The target is a probable oligoribonuclease from Rhabditomorpha.

Target sequence: MSQLAAREQRLVWIDCEMTGLNHEKQTLVEIATIVTDRDLNIVAEGPDIVIHQSEAVLRNMESWSRETFTENGLLKRIRESNISMHEAEDMVLKFLEKETVKGKCPLAGNSVHMDRRFISKYMPHLDKHLHYRIVDVSTVKELASRWFPDEYARAPSKKGTHRALDDIRESIEELRYYRSAIFRQSSDADNV

Starting minibinder: DDELKAALWALFERNRATLERLAREGNEGAQQAIFQYNKDFGSGPERTRKLRRLIRRTVRAAQ

Nothing here is measured in a lab: both the structures and the verdict on each change come from a computer model.

## Variant 1: S43D and K50W

The binder's loop residue Ser43 grazes target Lys158. Lys50, in helix 3, lies against the target's Trp64, hydrogen-bonds to Thr68 and forms a salt bridge with Glu71. Substituting both is predicted to diminish binding sharply, leaving no reliable docked structure. Tryptophan cannot form that salt bridge, though either substitution could be responsible.

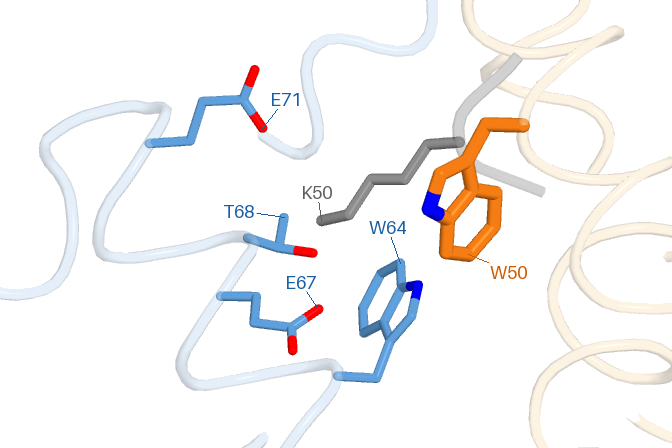
K50W beside target Trp64, Thr68 and Glu71, with the old side chain gray, the new one orange and target residues blue. The close-ups each come from a single predicted structure, whose polar contacts are dashed; only those that persist from model to model count as bonds in the text.

## Variant 2: K39V and R57Y

Binder Lys39, in helix 2, pairs with the target's Asp15, rests against Asn110 and makes a backbone hydrogen bond to Lys141. Arg57, in helix 3, skims target Glu67. This variant is predicted to diminish binding. Val39 makes only a backbone bond to target Lys158, and Tyr57 finds no lasting partner. Losing the charge pair with Asp15 is a plausible cause.

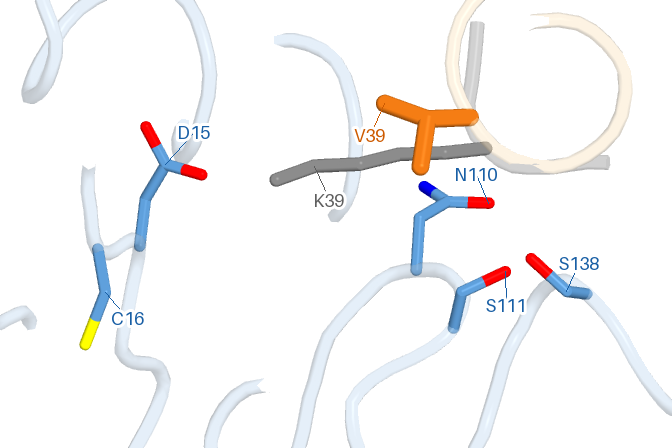
K39V near target Asp15 and Asn110.

## Variant 3: F41H and K50Y

The binder's loop residue Phe41 leans on target Tyr152, while Lys50 meets Trp64, Thr68 and Glu71. Together, the substitutions are predicted to diminish binding. His41 loses Tyr152, and Tyr50 contacts only Glu71, with a hydrogen bond replacing the salt bridge. Either loss may matter.

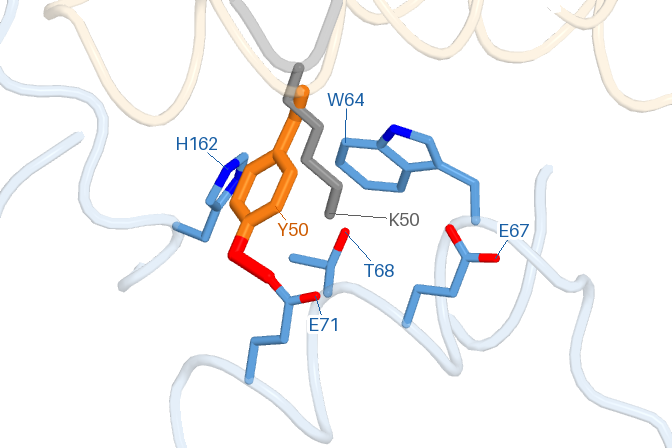
K50Y with target Trp64, Thr68 and Glu71.

## Variant 4: N38Y and F41R

Binder Asn38, in helix 2, makes backbone hydrogen bonds to target Ser138 and Lys141, and Phe41 touches Tyr152. Predicted binding holds steady. Tyr38 gives up those bonds to lie against target Glu142, while Arg41 pairs with Glu142 and hydrogen-bonds to Tyr152. Gains and losses may cancel.

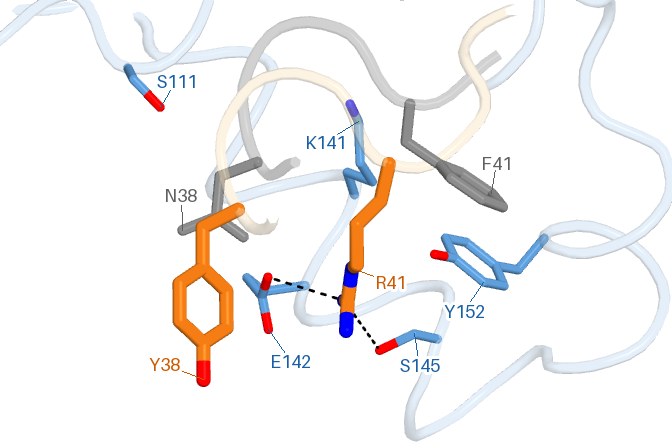
N38Y and F41R near target Lys141, Glu142 and Tyr152.

## Variant 5: F35R and Q36I

In helix 2, binder Phe35 nestles against the target's Leu21, Ser111 and Met114, and Gln36 against Trp64. The pair is predicted to diminish binding greatly, and the model cannot place the binder with confidence. A charge on this largely nonpolar patch is a likely problem, although Ile36 may contribute.

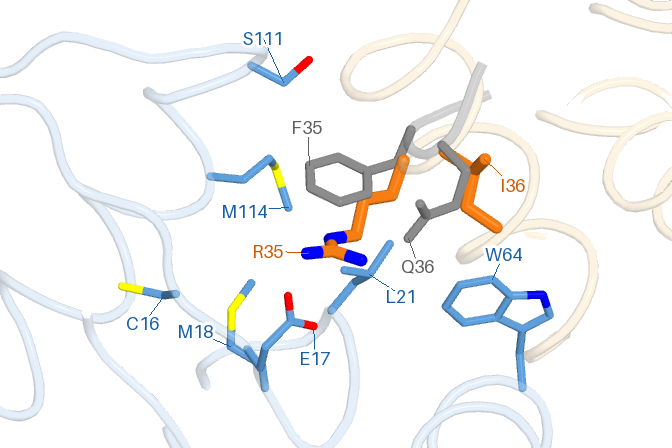
F35R and Q36I among target Leu21, Trp64, Ser111 and Met114.

## Variant 6: W9M and F41Q

Binder Trp9, in helix 1, brushes the target's Tyr152, on which Phe41 rests. The model predicts little change. Met9 still brushes Tyr152, while Gln41 has no persistent contact, suggesting that this parent can spare the ring at 41.

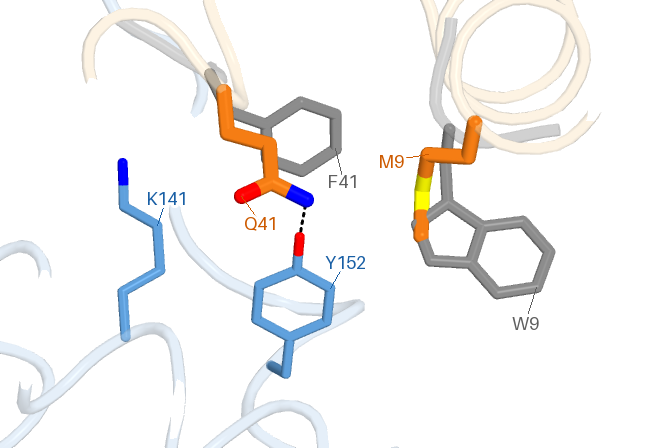
W9M and F41Q near target Lys141 and Tyr152.

## Variant 7: L51M and L54R

Both binder leucines face target Trp64 from helix 3, Leu51 only just reaching it. Binding is predicted to stay about level. Both new side chains pack against Trp64, and Arg54 adds a salt bridge to target Glu67 and a hydrogen bond to Thr68. Binder Lys50, however, loses Trp64 and Thr68, so contacts may simply have changed hands.

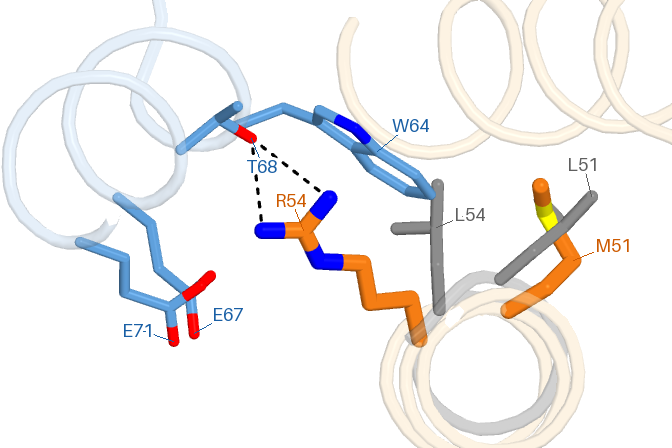
L51M and L54R beside target Trp64, Glu67 and Thr68.

## Variant 8: K5R and D40W

Binder Lys5, in helix 1, hydrogen-bonds to the backbone of target Ala153 and Ala155. Asp40, ending helix 2, hardly reaches target Lys141. These substitutions are predicted to boost binding, and the variant becomes the parent. Arg5 keeps both bonds, while Trp40 settles against target Asp167. The added packing may explain the gain, but neither substitution is tested alone.

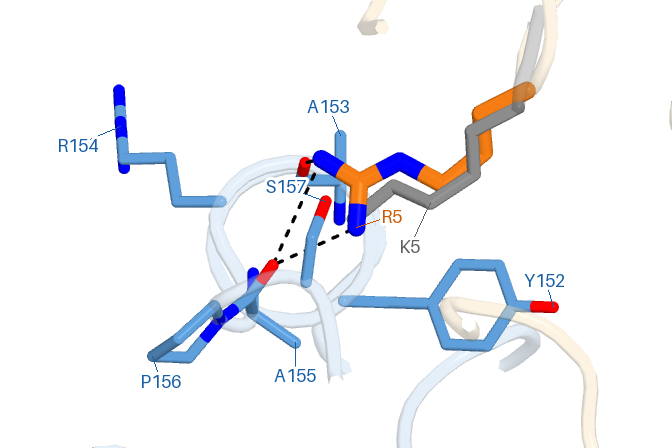
K5R beside target Ala153 and Ala155.

## Variant 9: K39R and S43T

In this parent, binder Lys39 contacts the target's Asp15, Asn110, Ser111 and Lys141, and Ser43 grazes Lys158. Though conservative, the substitutions are predicted to diminish binding. Arg39 keeps those partners and adds a salt bridge to target Asp115, while Thr43 remains peripheral. Binder Asn38 loses its bond to Lys141, but the contacts offer no clear explanation.

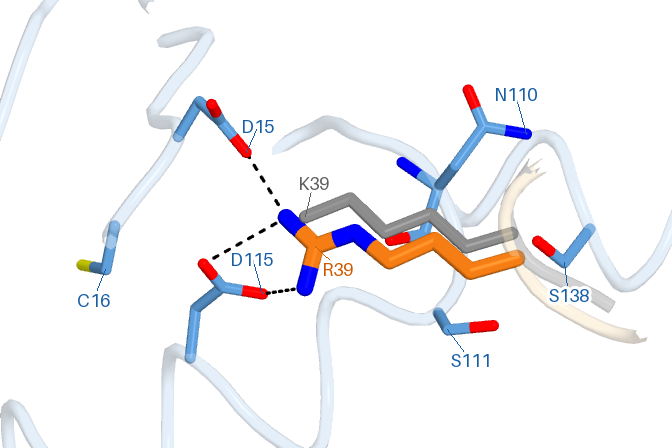
K39R among target Asp15, Asn110, Ser111 and Asp115.

## Variant 10: K39H and R57N

Binder Lys39 and Arg57 now both form salt bridges, with target Asp15 and Glu67 respectively. Replacing them is predicted to diminish binding severely, and no dependable complex emerges. Histidine and asparagine are shorter and largely uncharged, so both bridges are probably lost.

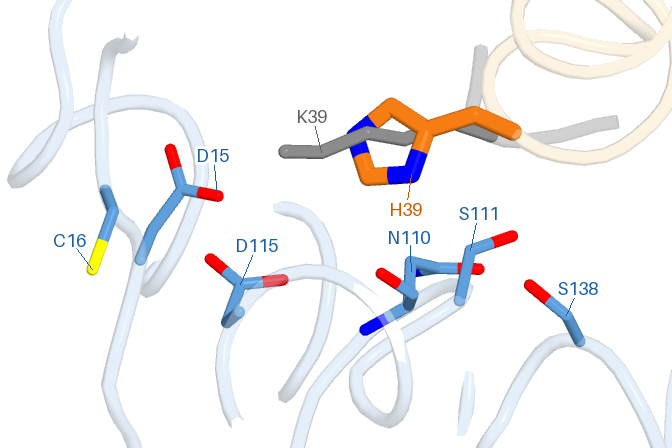
K39H near target Asp15, Asn110 and Ser111.

## Variant 11: Q32M and K50R

Binder Gln32, in helix 2, lies against target Leu21 and Trp64 and hydrogen-bonds to Glu62. Lys50 still meets Trp64, Thr68 and Glu71. The predicted effect is neutral. Met32 keeps the packing without the hydrogen bond, and Arg50 leaves Trp64 but retains Thr68 and Glu71 and reaches target His162. Packing at 32 and charge at 50 may be what count.

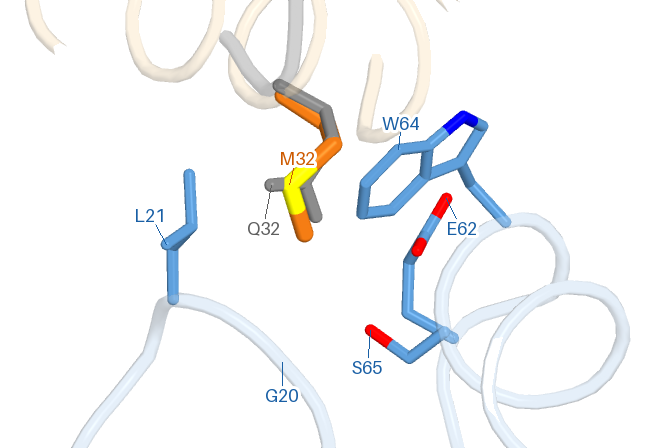
Q32M beside target Leu21, Glu62 and Trp64.

## Variant 12: N38Q and K50R

Binder Asn38 bonds through its backbone to target Ser138 and Lys141, while Lys50 pairs with Glu71 beside Trp64 and Thr68. No appreciable change is predicted. Gln38 and Arg50 preserve all these contacts, which probably explains the tie.

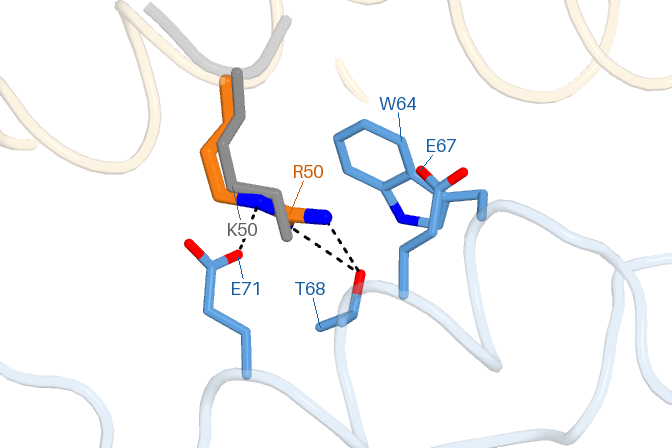
K50R with target Trp64, Thr68 and Glu71.

## Variant 13: F35Y and N38W

Binder Phe35 covers target Leu21, Ser111 and Met114, and Asn38 makes its two backbone bonds. This combination is predicted to boost binding and is carried forward as the parent. Tyr35 covers the same patch. Trp38 keeps the bonds and spreads across the target's Lys141, Glu142, Ser145 and Tyr152, while binder Trp9 gains packing against Tyr152 and Ala153. The broad indole ring plausibly fills unused space, though its contribution cannot be separated from that of Tyr35.

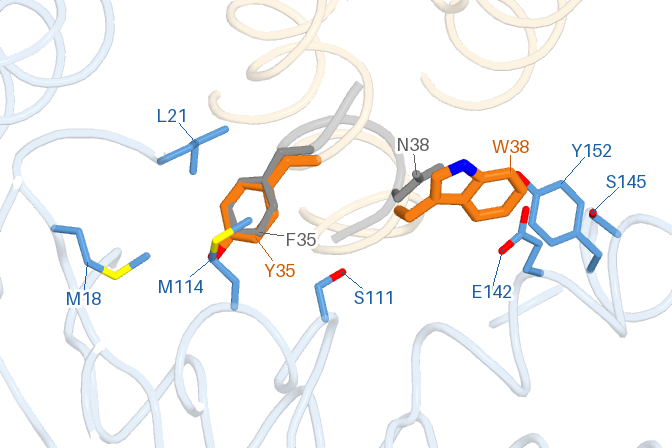
F35Y and N38W among target Leu21, Met114, Glu142, Ser145 and Tyr152.

## Variant 14: E28K and Q32M

Binder Glu28, in helix 2, touches the like-charged target Glu62, to which Gln32 hydrogen-bonds. Predicted binding scarcely moves. Lys28 touches Glu62 without forming a salt bridge, and Met32 keeps target Leu21 and Trp64. Polar interactions with Glu62 seem to matter little.

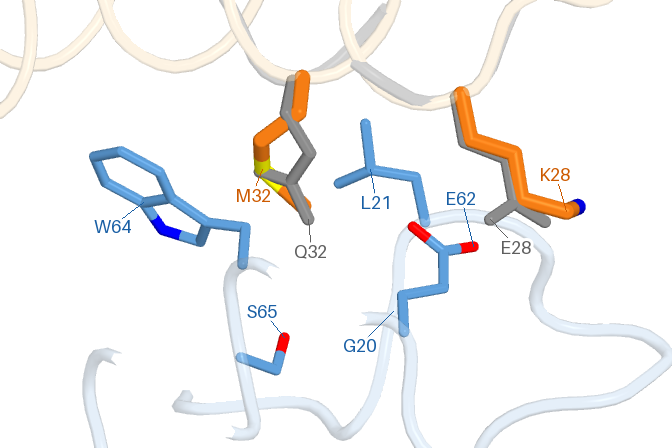
E28K and Q32M near target Leu21, Glu62 and Trp64.

## Variant 15: Q32A and F41L

Binder Gln32 meets target Leu21, Glu62 and Trp64. Phe41 now rests on Lys141 as well as Tyr152 and makes a backbone bond to Lys141. Shrinking both is predicted to diminish binding. Ala32 retains only Trp64, and Leu41 only Tyr152. Since methionine at 32 does without the Glu62 bond, losing Leu21 or Lys141 is the likelier cause.

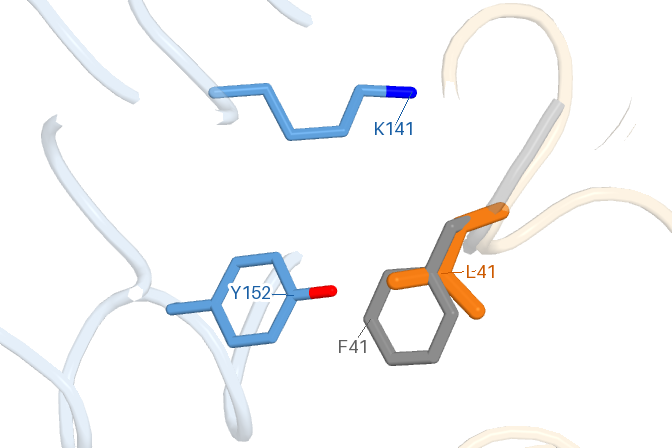
F41L beside target Lys141 and Tyr152.

## Variant 16: Y35M and K39Y

Binder Tyr35 sits on target Leu21, Ser111 and Met114, and Lys39 pairs with Asp15. The variant is predicted to diminish binding drastically, with no trustworthy placement on the target. Removing the ring at 35, the charge at 39 or both could account for this.

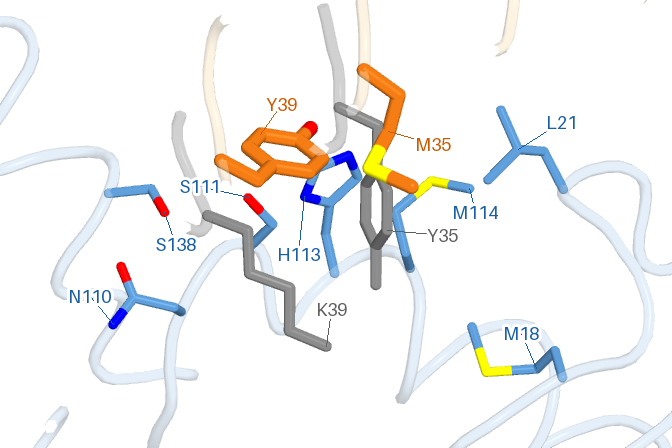
Y35M and K39Y near target Leu21, Asn110, Ser111 and Met114.

## What the predictions favor

The best design is variant 13, carrying K5R, F35Y, N38W and D40W. Its interface is modelled with confidence, and it is predicted to bind far better than the start.

Final sequence: DDELRAALWALFERNRATLERLAREGNEGAQQAIYQYWKWFGSGPERTRKLRRLIRRTVRAAQ

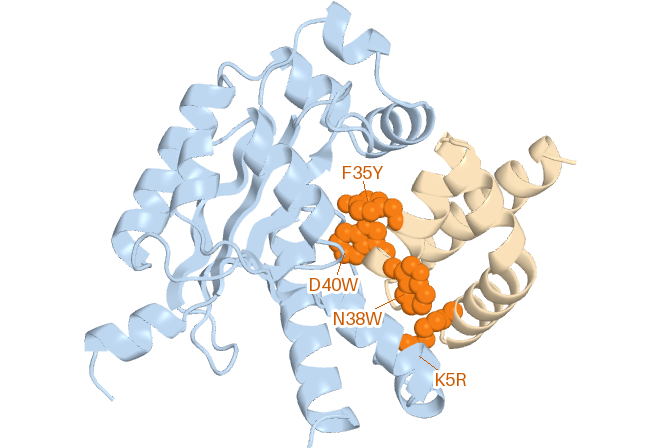
The final complex, with the target pale blue, the binder pale orange and side chains that differ from the start as orange spheres.

The predictions favor an interface centered on binder helix 2. They support an aromatic ring at 35 against target Leu21 and Met114, and lysine at 39 facing Asp15. Every variant replacing Lys39 fares worse, even with arginine, though each carries a second substitution. Tryptophans at 38, beside target Glu142 and Tyr152, and at 40, against Asp167, each arrive in an improving pair.

Binder position 32 appears to need enough length to reach target Leu21, as glutamine and methionine do, and position 50 a positive lysine or arginine for Glu71. Position 41 tolerates some changes early on, but phenylalanine is the safer choice in the final design. Avoid charge at 35, aromatic rings at 50 and shrinking 32 and 41 together. Extra salt bridges alone do not assure a predicted gain: both improvements keep existing contacts while adding aromatic packing.